# A nanobody against an archaeal DNA topoisomerase I

The target is DNA topoisomerase I from Candidatus Bathyarchaeota, possibly just one domain of it. The site is a mostly helical surface with adjoining loops, and the binder is a 122-residue nanobody. All structures and binding outcomes here come from computation, not experiment.

Target sequence: MSEKGSKSNPSGKCEICSRESINKYCELHEKAYKIIVRKYDDWRNALGITWKEYLNEVARNPYTGSWAREVAEHLMKSEG

Starting binder sequence: QVQLVESGGGLVQAGGSLRLSCAASGFTLGTYYVAWFRRAPGKEREFVAAINWILGSTFYTDSVKGRFTISRDHAKNTVSLQMNSLRPEDTAVYYCAAIDLTIGRDPYKVYWGQGTRVTVSA

Numbering runs sequentially along each chain, not by an antibody scheme. Edited residues always belong to the binder, and the residues they touch to the target.

## The surface around target Trp43 and Glu57

Binder Phe59 rests against target Ile49, Glu53 and Glu57, while Arg105 makes a backbone hydrogen bond to Lys39. Does changing phenylalanine 59 to arginine and arginine 105 to tryptophan hurt predicted binding? Yes, it does, and the starting design stays. The mutant cannot be placed reliably on the target, so contacts offer no explanation and neither edit can be singled out.

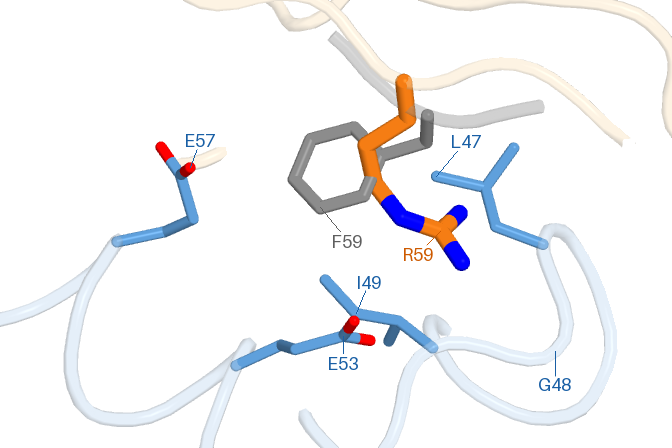
Phenylalanine 59 to arginine near target Ile49, Glu53 and Glu57, with the old side chain gray, the new one orange and target residues blue. Throughout, dashed lines are the polar contacts of just the one model drawn; the text counts only contacts that most of the models share.

Binder Leu101 touches target Asp42, Trp43, Ala46 and Leu47. Is leucine 101 to valine an upgrade or a downgrade? Neither; it is a predicted sideways move and is not kept. Valine retains only the packing and backbone hydrogen bond with Trp43, while binder Phe47 gains target Gly48. The Trp43 contacts may be the ones that matter most here.

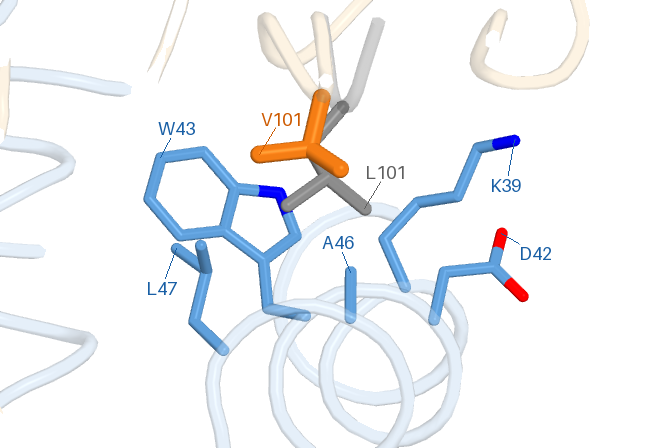
Leucine 101 to valine among target Asp42, Trp43, Ala46 and Leu47.

Binder Tyr33 lies against target Trp43 and Leu47 and hydrogen-bonds to Glu57. Would you expect tyrosine 33 to lysine to loosen the hold? Yes, the predicted hold loosens greatly, and no dependable pose emerges. Lysine could in principle pair with glutamate, but it probably cannot replace a ring against hydrophobic neighbors.

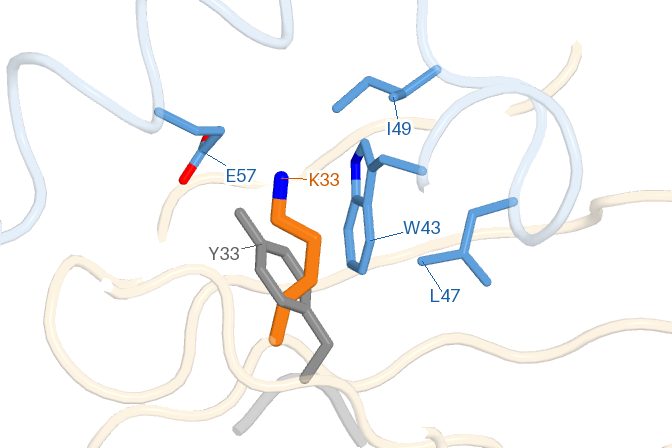
Tyrosine 33 to lysine near target Trp43, Leu47 and Glu57.

## The target's Tyr63 loop and neighboring helices

Binder Ile54 leans on target Pro62 and Tyr63. Does isoleucine 54 to tryptophan hurt? No, predicted binding is essentially unchanged, and isoleucine stays. Tryptophan finds no lasting contact, but binder Asn52 gains a hydrogen bond to target Glu57, which may offset the loss.

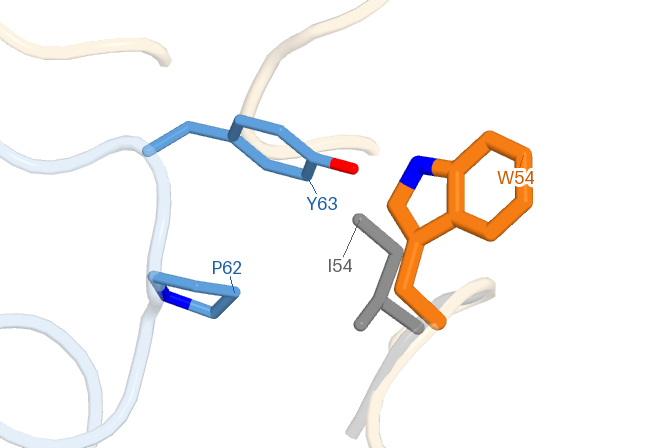
Isoleucine 54 to tryptophan beside target Pro62 and Tyr63.

Binder Ile103 contacts target Lys39, Tyr54 and Val58. Is isoleucine 103 to leucine an upgrade or a downgrade? A predicted upgrade, making this mutant the best design so far. Leucine keeps Lys39 and Val58 but loses Tyr54, so the contacts do not explain the gain. Branching farther from the backbone may simply fit better.

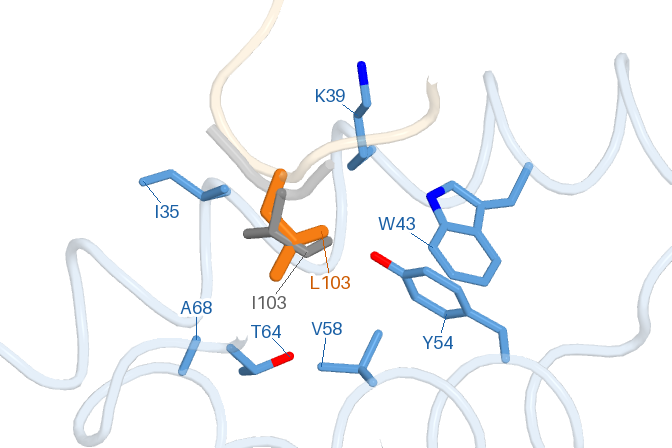
Isoleucine 103 to leucine among target Lys39, Tyr54 and Val58.

Binder Tyr33 meets target Trp43, Leu47 and Glu57, and Phe59 meets Ile49, Glu53 and Glu57. Would you expect tyrosine 33 to arginine with phenylalanine 59 to serine to loosen the hold? Yes, the modelled hold is far looser. The pose is uncertain; removing both rings plausibly costs too much packing.

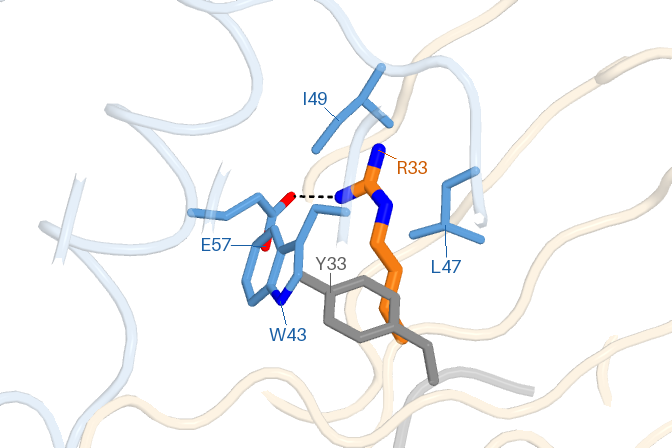
Tyrosine 33 to arginine near target Trp43, Leu47 and Glu57.

Binder Leu55 lies along target Arg60 and Asn61. Does leucine 55 to glycine hurt? Yes, it weakens predicted binding. Glycine makes no consistent contact, and a new hydrogen bond from binder Asn52 to target Glu57 does not compensate. Lost packing and a more flexible loop are likely causes.

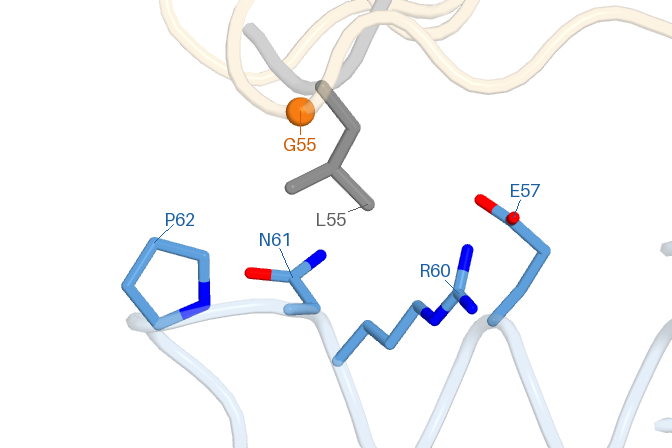
Leucine 55 to glycine beside target Arg60 and Asn61.

Binder Leu29 has no lasting contact with the target. Is leucine 29 to serine an upgrade or a downgrade? A computed upgrade, and it joins Leu103 in the best design so far. Serine touches target Tyr63, binder Thr31 gains packing against Trp43 and a hydrogen bond to Asn61, and binder Asn52 bonds to Glu57. The smaller residue may let the CDR1 loop settle closer.

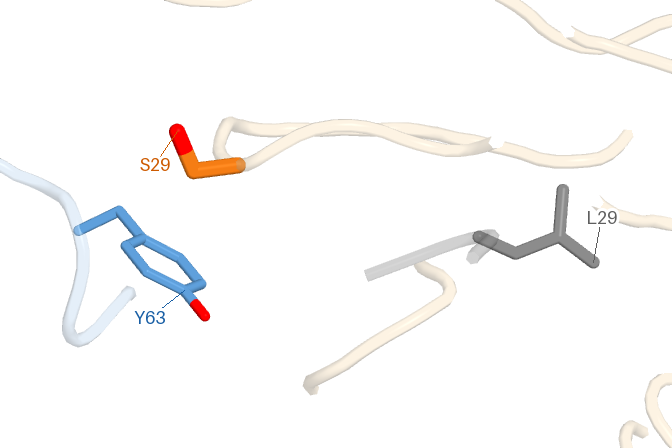
Leucine 29 to serine near target Tyr63, with the old binder laid onto the new pose.

## Target Trp43 and the charged residues of its helix

Binder Ser29 now touches target Tyr63, while Tyr33 still engages Trp43, Leu47 and Glu57. Would you expect serine 29 to aspartate with tyrosine 33 to threonine to loosen the hold? Yes, it is predicted to loosen sharply. Aspartate loses Tyr63 and threonine keeps only Leu47. These losses apparently outweigh new hydrogen bonds from binder Ser57 to target Arg60 and from the binder's Thr102 backbone to Lys39.

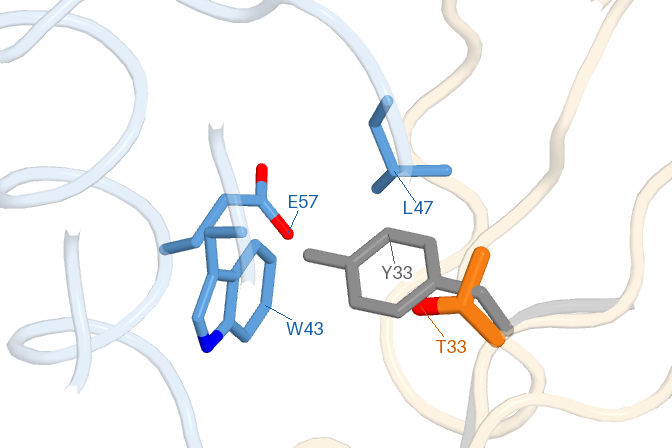
Tyrosine 33 to threonine near target Trp43, Leu47 and Glu57.

Binder Leu101 nestles among target Asp42, Trp43, Ala46 and Leu47, and the Arg105 backbone bonds to Lys39. Does leucine 101 to tyrosine with arginine 105 to glutamate hurt? Yes, predicted binding suffers badly, with no reliable pose. Tyrosine may be too bulky, or the charge reversal may be unfavorable; this mutant cannot separate the two.

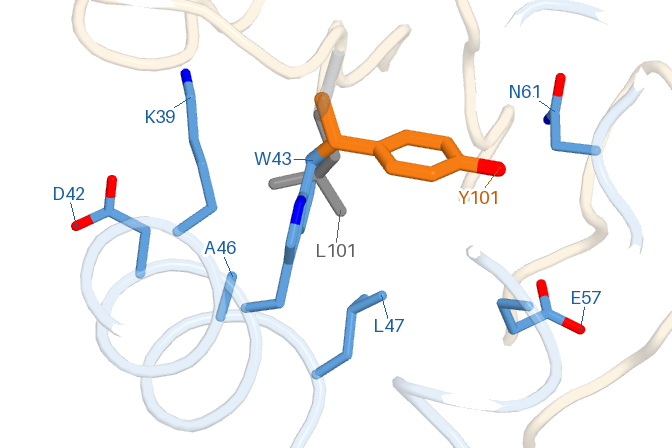
Leucine 101 to tyrosine among target Asp42, Trp43, Ala46 and Leu47.

Is tyrosine 33 to asparagine alone, replacing the partner of target Trp43, Leu47 and Glu57, an upgrade or a downgrade? A large predicted downgrade. Asparagine keeps only Leu47, and binder Asp106 loses its salt bridge to Arg38, although binder Phe59 gains Leu47 and Leu103 gains Ile35. A short polar side chain probably cannot both cover Trp43 and reach Glu57.

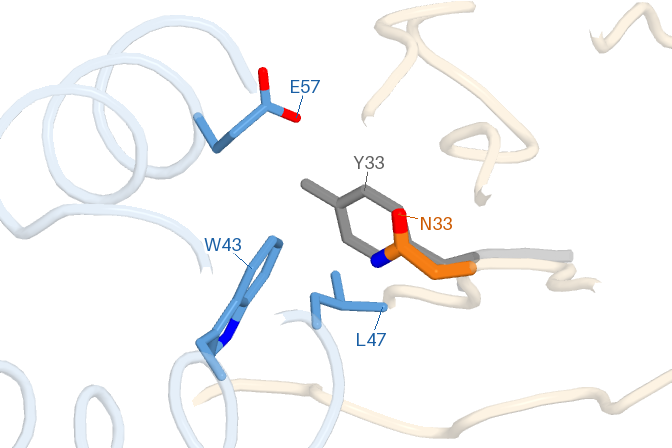
Tyrosine 33 to asparagine near target Trp43, Leu47 and Glu57.

Binder Asp106 forms salt bridges with target Arg38 and Lys39 but sits near the like-charged Asp42. Would you expect aspartate 106 to arginine to loosen the hold? Yes, the computed hold loosens. Arginine pairs with Asp42, and the binder's Thr102 backbone bonds to Lys39, but the original bridges vanish and the new positive charge lies against Arg38. On balance, this patch seems to prefer an acid.

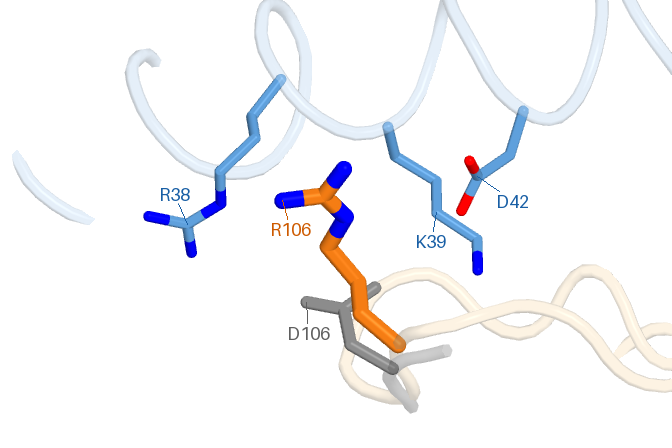
Aspartate 106 to arginine beside target Arg38, Lys39 and Asp42.

Binder Tyr33 and Asn52 both hydrogen-bond to target Glu57, with the tyrosine also covering Trp43 and Leu47. Does tyrosine 33 to asparagine with asparagine 52 to leucine hurt? Yes, predicted binding is much weaker. Leucine contacts Trp43 and Glu57, but Asn33 only grazes Trp43 and Leu47, and binder Thr31 loses Trp43 and Asn61. Nearby hydrophobic bulk apparently cannot stand in for the tyrosine.

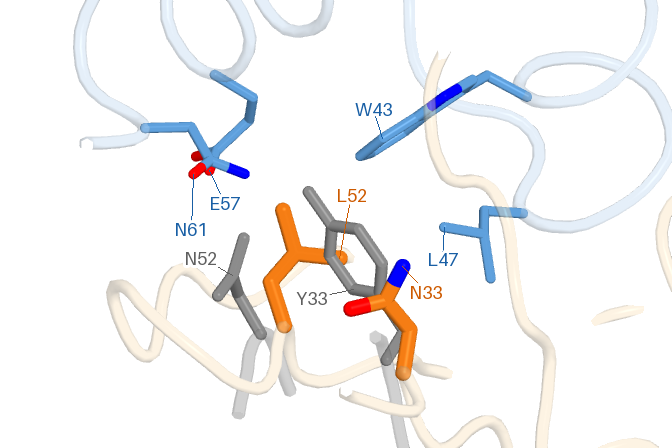
Asparagine 52 to leucine and tyrosine 33 to asparagine near target Trp43, Leu47 and Glu57.

## The flanks at target Ala46 and Arg60

Binder Tyr108 rests on target Asp42 and Ala46. Is tyrosine 108 to proline an upgrade or a downgrade? Neither; the prediction is about level, and tyrosine stays. Proline keeps only Asp42, suggesting that this aromatic ring contributes little.

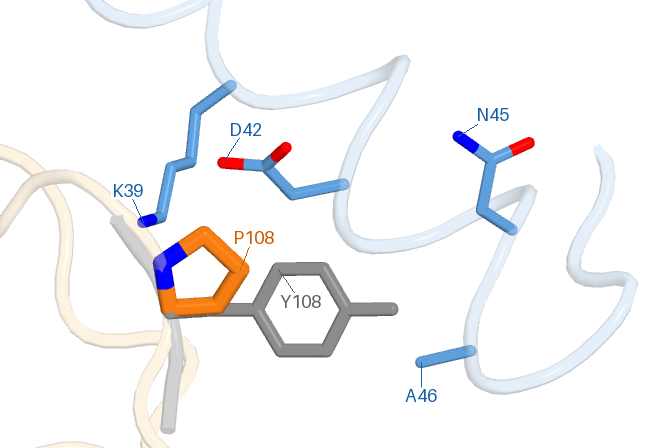
Tyrosine 108 to proline beside target Asp42 and Ala46.

Binder Thr31 touches target Trp43 and hydrogen-bonds to Asn61, while Leu55 touches Arg60 and Asn61. Would you expect threonine 31 to isoleucine with leucine 55 to isoleucine to loosen the hold? No, the predicted hold tightens, and both edits enter the best design so far. Ile31 sits against Trp43 and Asn61, Ile55 keeps Arg60, and binder Asn52 loses its bond to Glu57. Better hydrophobic packing may outweigh the lost hydrogen bonds, though neither edit can be credited alone.

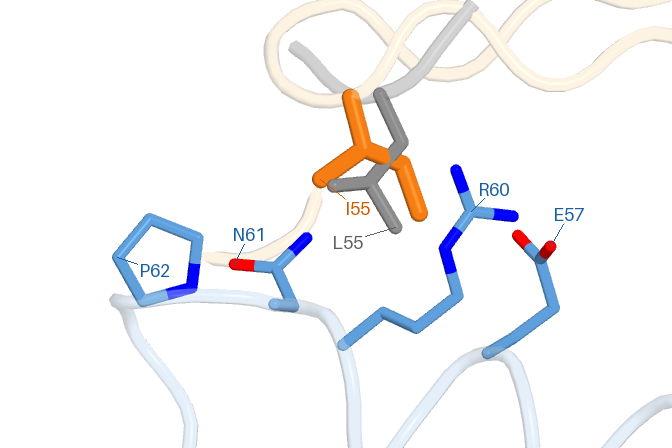
Leucine 55 to isoleucine beside target Arg60 and Asn61.

Binder Ile99 contacts target Ala46. Does isoleucine 99 to phenylalanine hurt? Yes, it hurts modelled binding. Phenylalanine still meets Ala46, but binder Tyr108 no longer does. Binder Tyr33 gains packing with Glu57 and Leu103 with Trp43, so the contacts give no clear explanation; the larger ring may crowd its neighbors.

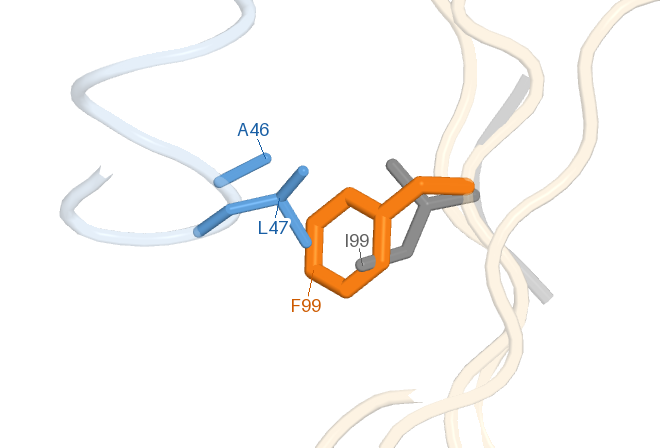
Isoleucine 99 to phenylalanine beside target Ala46 and Leu47.

Binder Gly30 just brushes target Tyr63, and Tyr33 engages Trp43, Leu47 and Glu57. Is glycine 30 to serine with tyrosine 33 to phenylalanine an upgrade or a downgrade? A predicted downgrade. Phenylalanine keeps the ring contacts but cannot hydrogen-bond to Glu57. Ser30 takes over Tyr63 from binder Ser29, and binder Ile31 loses Asn61. The missing hydroxyl, a shifted loop or both could be responsible.

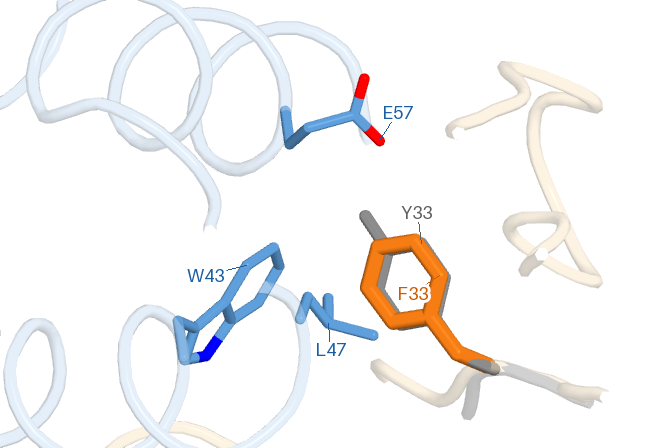
Tyrosine 33 to phenylalanine near target Trp43, Leu47 and Glu57.

Binder Gly30 skims target Tyr63, and Ile55 leans on Arg60. Would you expect glycine 30 to serine with isoleucine 55 to aspartate to loosen the hold? Yes, the predicted hold loosens greatly. Serine finds no stable contact, and aspartate forms a salt bridge with Arg60 but approaches the like-charged Glu57. Binder Ile31 loses Trp43, and Ile54 loses Pro62 and Tyr63. Repulsion and lost packing probably outweigh the gains, which include binder Phe47 touching target Leu47 and binder Asn52 bonding to Glu57.

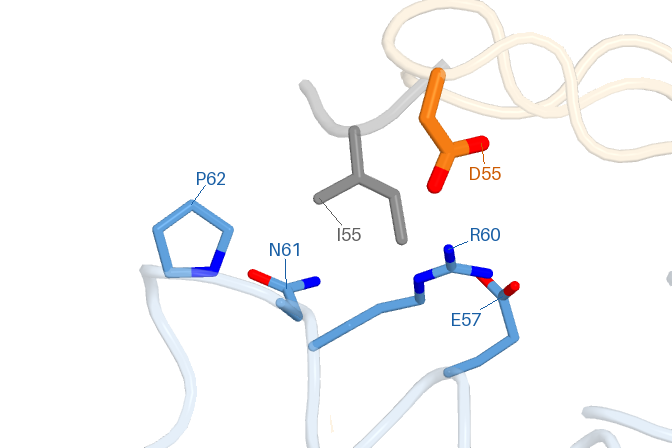
Isoleucine 55 to aspartate beside target Glu57 and Arg60.

## The interface as a whole

The best design overall carries leucine 29 to serine, threonine 31 to isoleucine, leucine 55 to isoleucine and isoleucine 103 to leucine. It is predicted to bind far better than the start, with a confidently modelled interface.

Final binder sequence: QVQLVESGGGLVQAGGSLRLSCAASGFTSGIYYVAWFRRAPGKEREFVAAINWIIGSTFYTDSVKGRFTISRDHAKNTVSLQMNSLRPEDTAVYYCAAIDLTLGRDPYKVYWGQGTRVTVSA

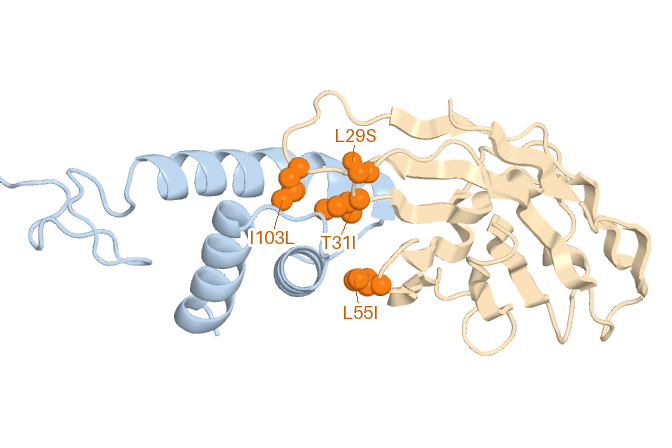
The final complex, with the target pale blue, the binder pale orange and side chains that differ from the start as orange spheres.

The predictions favor hydrophobic cover over target Trp43 and Leu47, with polar partners around it. Binder Tyr33 appears central, offering a ring to that patch and a hydroxyl to Glu57; every mutant replacing it fares worse. In the binder's CDR3, they favor a moderate aliphatic side chain at 101 with its backbone bond to Trp43, leucine at 103, and an acid at 106 facing Arg38 and Lys39. Toward the target's Arg60 to Tyr63 stretch, they favor a small serine at binder position 29 and isoleucines at 31 and 55 together. Binder positions 54 and 108 each tolerate the replacement tried.

The predictions argue against glycine at 55, phenylalanine at 99 and arginine at 106. Aspartate at 55, tyrosine at 101 and replacements of binder Gly30, Phe59 or Arg105 also look risky, though these appear only alongside other edits.